A histidine on one of the target's helices lies within reach of all three binding loops of the starting nanobody. The target is a DUF2795 domain-containing protein, possibly a single domain of it. Every structure and outcome here comes from a computer's assessment of modelled interfaces, with nothing measured.

Target: MSWCKVSSLSASVAKAFEGFPYPATKRRVLSRTRRIVVEGWKVGHFLKHALAKERYFGLREIMETLRVGLKGGGNGFSTGSPS

Starting nanobody: QVQLQESGGGLVQAGGSLRLSCAASGSISSEPLWTWYRQAPGKQREWVATMNEDGDTSYASSVEGRFTLSRDNAKNTVYLQMNSLKPEDTAVYYCNLIQRGRFYWGQGTQVTVSS

Structure prediction before any mutation:
């Protein structure tokens, strides 16, 4: 499932959450991501609208939100990081 | 629940302009996130522009200064005004809406810029 830019995005997000205490509220997750910008694309803005739960128990849930949201809607499109 | 319809694509000479539209049918929440992506043949999809509920916009560096994202809330429609078009802008342009943790995509509209 990954394009080059999706791999770079995944690495940036994973690094940002090193040592992050779980469980965490949506607000704390968003606060950790607010400075992650990949070639102009703001991860925190995306996650603010895409995170559906109020609590998160691990990085996998956050990464799954990124992966699902960046795929094309139902047409099987593989999506990558913005630009 | 929400369906998106892109329109406004076509063939244009380099230096020209096009305005893409993305009209939503269904309910738009008070906190929508609108995004345009594009995909050229043989290339990965790339982000173009995003607008949040407050009208704050951001653009990929390759289009900043040439493209403008705007909206008409009465019509539940966002627009991508594309000026100073280059052959490198040739792609299928996709509209995306995120609201309340749900993702909606349009079918795409083809933009072709000839030199």
């Amino acid at each position: 499932m990954s394009w080059c830019k999706v791999s770079s995005l995944s690495a940036s997000v994973a690094k940002a959450f090193e040592g992050f205490p779980y469980p965490a509220t949506k607000r704390r997750v968003l606060s950790r991501t607010r400075r992650i910008v990949v070639e102009g694309w703001k991860v925190g803005h995306f996650l603010k609208h895409a995170l559906a739960k109020e609590r998160y128990f691990g990085l996998r849930e956050i990464m799954e939100t990124l992966r699902v949201g960046l795929k094309g809607g139902g047409n099987g499109f593989s999506t990558g990081s913005p630009s | 629940q929400v369906q998106l319809q892109e329109s406004g694509g076509g063939l244009v000479q380099a230096g020209g302009s096009l305005r893409l539209s993305c009209a939503a049918s269904g309910s738009i929440s008070s906190e929508p996130l609108w995004t345009w992506y594009r995909q050229a043949p043989g290339k990965q999809r790339e982000w173009v522009a995003t607008m949040n509920e407050d009208g704050d916009t951001s653009y990929a560096s390759s289009v900043e200064g040439r493209f403008t994202l705007s909206r008409d809330n009465a019509k539940n429609t966002v627009y991508l005004q594309m000026n100073s078009l280059k052959p490198e802008d040739t792609a299928v342009y996709y509209c995306n809406l995120i609201q309340r943790g749900r993702f909606y995509w349009g079918q795409g509209t083809q933009v072709t810029v000839s030199s």

Numbering runs sequentially along each chain, without an antibody scheme. The histidine is the target's His49. All changes are in the nanobody, and each mutant is compared with the baseline, the best design so far.

The first mutant, p.Phe103Leu, alters a CDR3 ring that rests against the target's Phe46, Ala50 and Gly69. It comes out far behind in the prediction, with no reliable binding position. Leucine is hydrophobic too, but probably cannot cover this patch as a flat ring does.

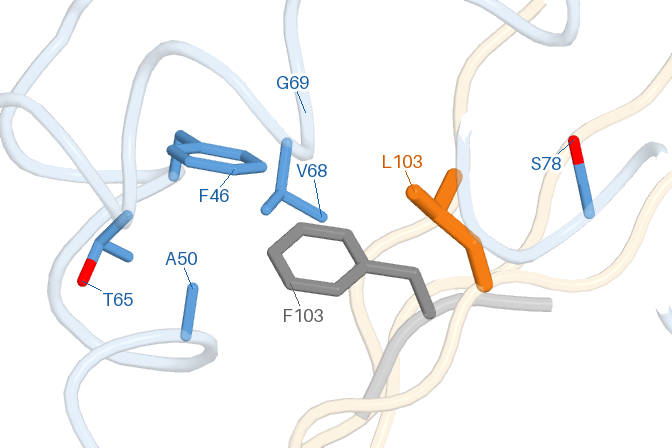
The change p.Phe103Leu by the target's Phe46, Ala50 and Gly69, with the old side chain gray, the new one orange and target residues blue. Only one of the repeated predictions is pictured each time, with dashes for its possible hydrogen bonds; a bond that most other predictions lack is treated as absent in the text.

With p.Phe103Val, the same ring gives way to a short, branched side chain. Predicted binding is sharply reduced and the docking uncertain. Valine likely falls short of the surface that phenylalanine reaches.

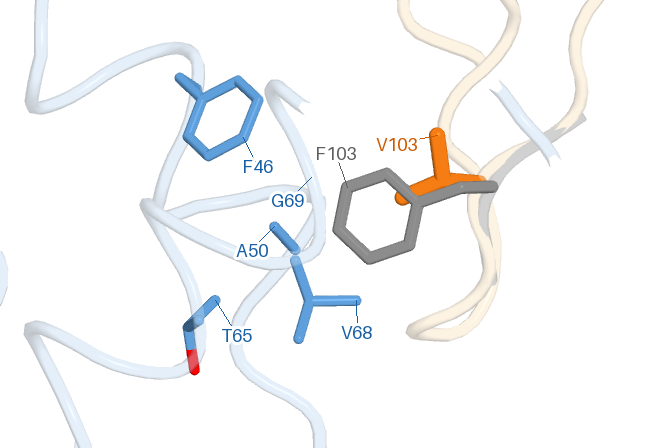
The change p.Phe103Val, overlaid on the baseline pose near the target's Phe46, Ala50 and Gly69.

In CDR1, p.Glu31Ile+p.Pro32Lys replaces a glutamate that grazes the target's Lys48 and His49 and a proline that grazes His49. The pair lands far behind in the prediction, without a settled pose. Losing an acid and adding a base near Lys48 may be unfavorable, though neither change is tested alone.

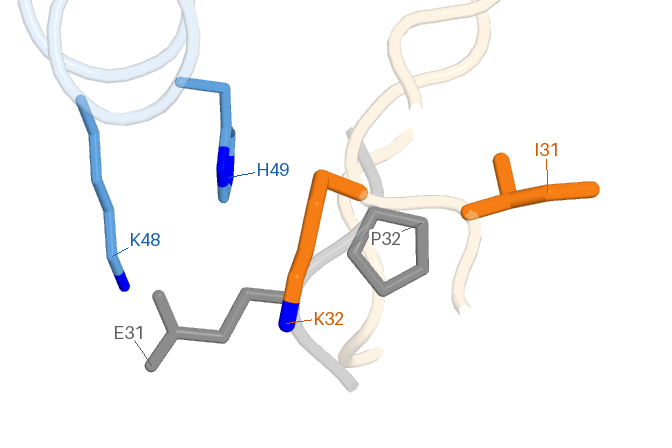
The changes p.Glu31Ile+p.Pro32Lys beside the target's Lys48 and His49.

Next, p.Ile98Val+p.Phe103Val shrinks two CDR3 residues that share the target's Phe46 and Ala50, with Ile98 also touching His49. Predicted binding is greatly reduced, and the model cannot place the nanobody reliably. Valine at 103 does this by itself, so we learn little about position 98.

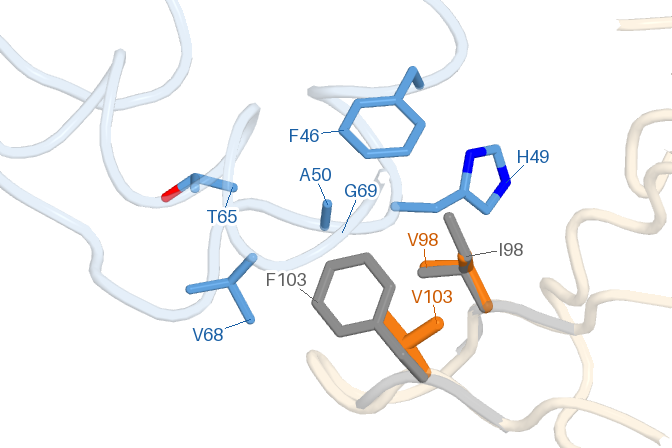
The changes p.Ile98Val+p.Phe103Val, overlaid on the baseline pose by the target's Phe46, His49 and Ala50.

The mutant p.Ile98Leu keeps the size of the side chain lying against the target's Phe46, His49 and Ala50 but moves its branch. It comes out behind in the prediction, its pose unresolved. Shape seems to matter here as well as hydrophobicity.

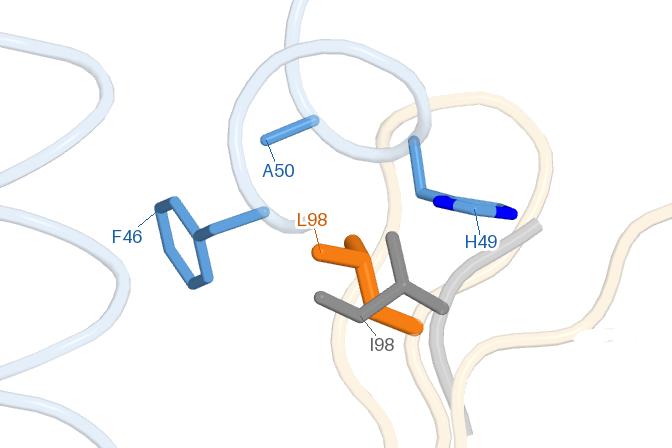
The change p.Ile98Leu near the target's Phe46, His49 and Ala50.

Back in CDR1, p.Leu33Lys puts a charge where leucine leans on the target's His49. Predicted binding is much reduced, and no dependable complex emerges. Partly burying lysine against a face that already carries Lys42 and Lys48 is probably costly.

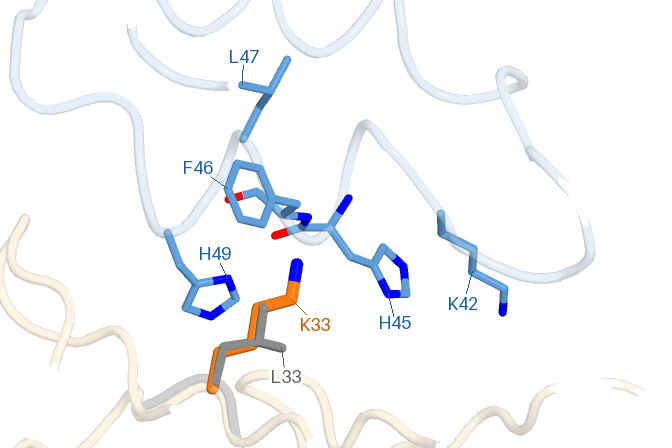
The change p.Leu33Lys, overlaid on the baseline pose near the target's His45, Phe46 and His49.

CDR3's Gly101 forms a backbone-to-backbone hydrogen bond with the target's His49, and p.Gly101Arg gives it a long side chain. This mutant falls far behind in the prediction, with no clear docking. The loop may need glycine's small size or backbone freedom to make that bond.

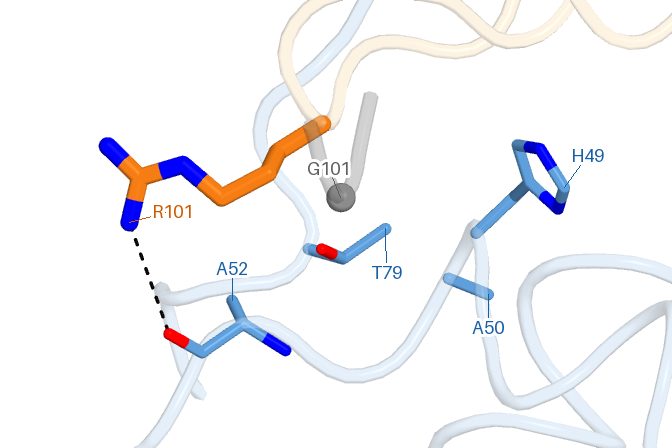
The change p.Gly101Arg by the target's His49, Ala50 and Ala52.

The change p.Phe103Tyr adds a hydroxyl to the ring facing the target's Phe46, Ala50 and Gly69. Predicted binding is reduced, though less than with leucine or valine, and the pose is uncertain. Keeping the ring may help, while a polar tip seems ill suited to this nonpolar patch.

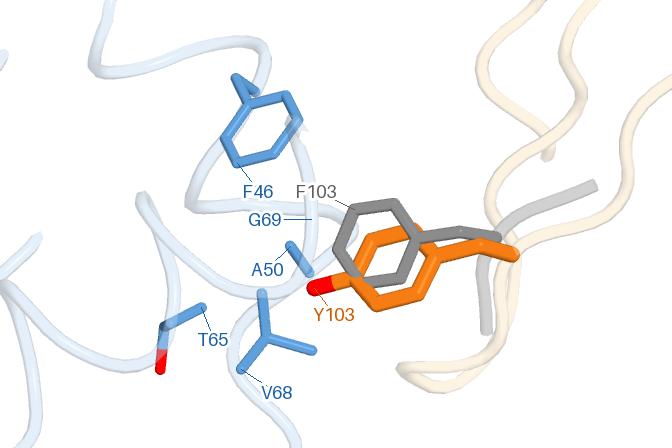
The change p.Phe103Tyr against the target's Phe46, Ala50 and Gly69.

In p.Glu31Gln+p.Gly101Ser, the acid brushing the target's Lys48 and His49 turns neutral, and the glycine bonded to His49 gains a small side chain. The mutant comes out behind in the prediction and lacks a trustworthy pose. Lost charge, a constrained loop or both could be responsible.

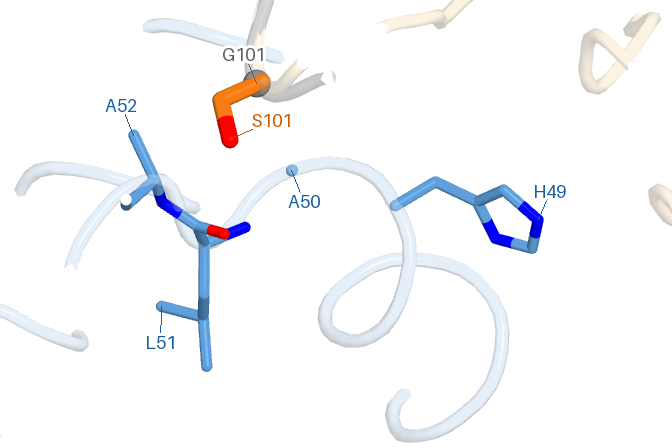
The change p.Gly101Ser, overlaid on the baseline pose near the target's His49 and Ala50.

The mutant p.Glu31Ile+p.Phe103His replaces that same peripheral glutamate and the ring over the target's Phe46, Ala50 and Gly69. Predicted binding is heavily reduced, leaving the arrangement unclear. Histidine's smaller, more polar ring may suit the patch poorly, but its effect cannot be separated from the isoleucine's.

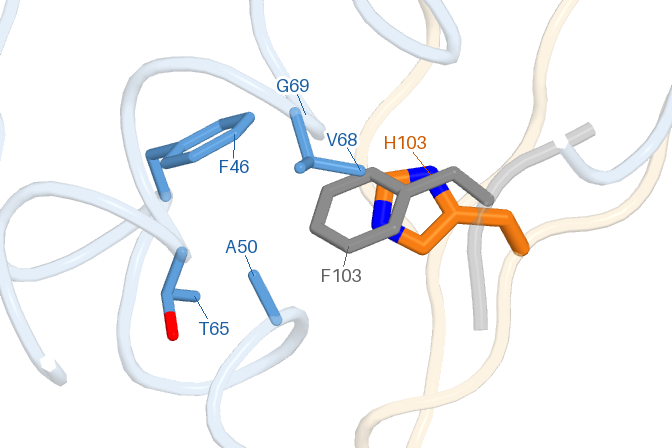
The change p.Phe103His by the target's Phe46, Ala50 and Gly69.

In CDR2, p.Ser58Ala removes the hydroxyl from a serine that only skims the target's Gly40. It comes out far behind in the prediction, with no firm placement. So faint a contact does not explain so large a loss.

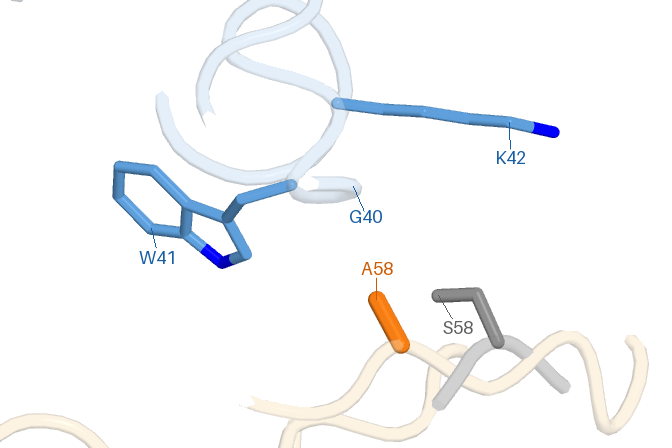
The change p.Ser58Ala near the target's Gly40, Trp41 and Lys42.

Also in CDR2, p.Glu53Asp shortens an acid that forms a salt bridge with the target's Lys48 and a hydrogen bond with His49. Predicted binding is improved, and this mutant becomes the baseline. Asp53 keeps the salt bridge and now rests against His49. Nearby, the nanobody's Asn52 gains contact and a hydrogen bond with the target's His45, while its Asp56 pairs with the target's Lys42. The shorter acid plausibly lets the whole loop sit closer.

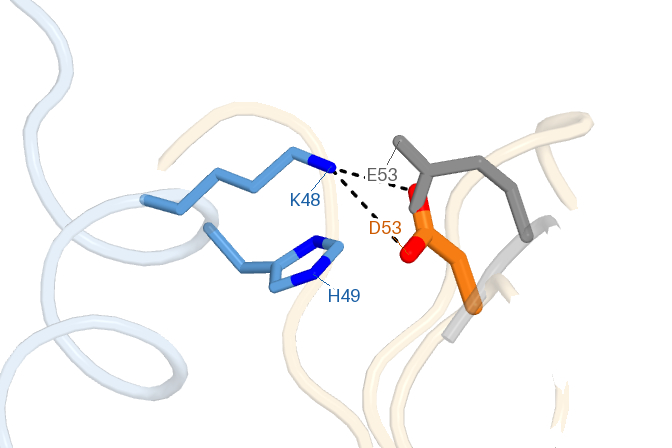
The change p.Glu53Asp beside the target's Lys48 and His49.

With p.Asp53Arg, the residue paired with the target's Lys48 and touching His49 reverses its charge. The prediction puts it far behind the new baseline and offers no convincing pose. Repulsion from Lys48 is the likely cause, consistent with both acids forming a salt bridge there.

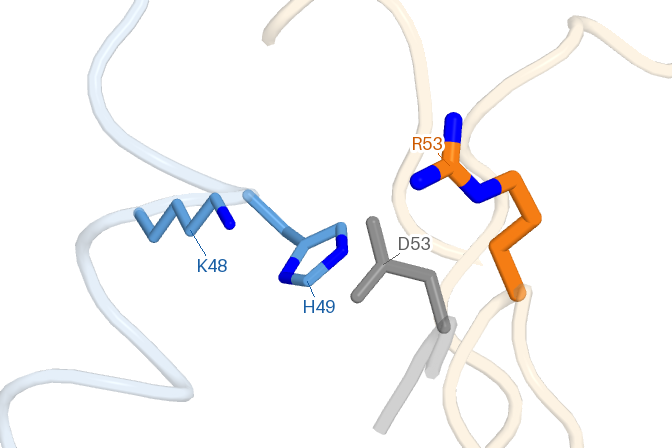
The change p.Asp53Arg beside the target's Lys48 and His49.

The mutant p.Pro32Thr+p.Gly101Glu alters the proline at the edge of the target's His49 and the glycine bonded to its backbone. Predicted binding is strongly reduced, and the docking is unresolved. The earlier arginine result casts suspicion on position 101, although threonine may contribute.

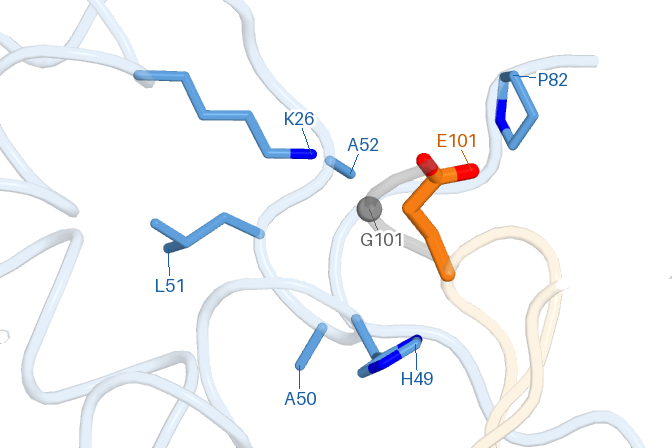
The change p.Gly101Glu near the target's His49, Ala50 and Ala52.

In p.Pro32Leu+p.Thr57Ile, hydrophobic side chains replace that lightly touching proline and a CDR2 threonine with no lasting target contact. The pair comes out far ahead in the prediction and becomes the baseline, retaining Asp53. Leu32 still only grazes His49, and Ile57 has no stable contact either. Elsewhere, the nanobody's Leu33 reaches the target's Phe46, and its Glu46 meets the target's Ser2. Hydrogen bonds are lost from the nanobody's Glu31 to His49, a backbone bond, and from its Asn52 to His45. The gain may reflect loops settling differently, but direct contacts do not explain it, and neither change can take sole credit.

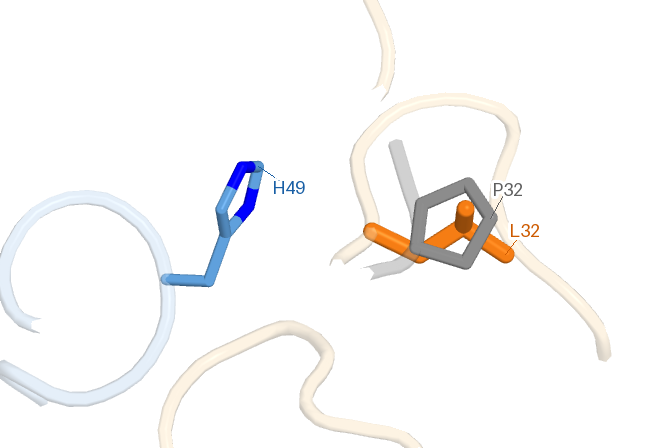
The change p.Pro32Leu next to the target's His49.

The mutant p.Gly101Lys+p.Phe103Ile alters two CDR3 residues. In this baseline, Gly101 bonds to the target's His49, while Phe103 covers Phe46, Ala50, Val68 and Gly69 and makes a backbone hydrogen bond with Thr79. Predicted binding is severely reduced, with no credible pose. Either change could be responsible, since both positions have fared poorly when altered alone.

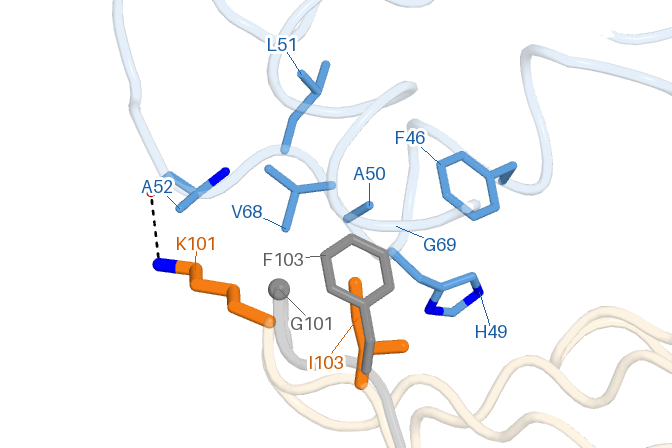
The changes p.Gly101Lys+p.Phe103Ile near the target's Phe46, His49, Ala50 and Val68.

The best design overall is p.Pro32Leu+p.Glu53Asp+p.Thr57Ile. It comes out far ahead of the start in the prediction, and its interface is modelled with confidence.

Final nanobody: QVQLQESGGGLVQAGGSLRLSCAASGSISSELLWTWYRQAPGKQREWVATMNDDGDISYASSVEGRFTLSRDNAKNTVYLQMNSLKPEDTAVYYCNLIQRGRFYWGQGTQVTVSS

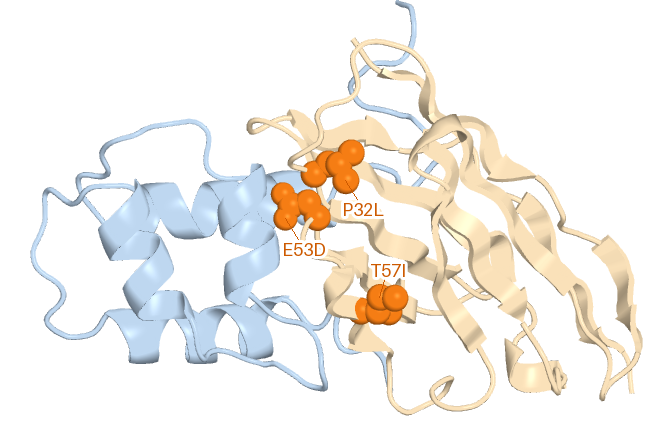
The whole final complex, with the target pale blue, the nanobody pale orange and side chains that differ from the start as orange spheres.

For this target, the predictions favor a snug nonpolar fit around its Phe46, His49 and Ala50, supplied by the nanobody's Leu33, Ile98 and Phe103, with Gly101 bonding to the His49 backbone. They favor acids facing the target's lysines: Asp53, preferred over glutamate, at Lys48, and Asp56 at Lys42. Leu32 and Ile57 are favored as a pair. Framework residues complete the modelled interface, though none is varied here: Trp47 meets the target's Trp3, Gly40 and Trp41, Tyr37 meets its Leu70, and Arg45 and Trp105 meet its glycine-rich loop. The predictions argue against positive charge at nanobody positions 33 and 53, replacing Gly101, smaller or more polar side chains at 103, and even the modest swaps p.Ile98Leu and p.Ser58Ala.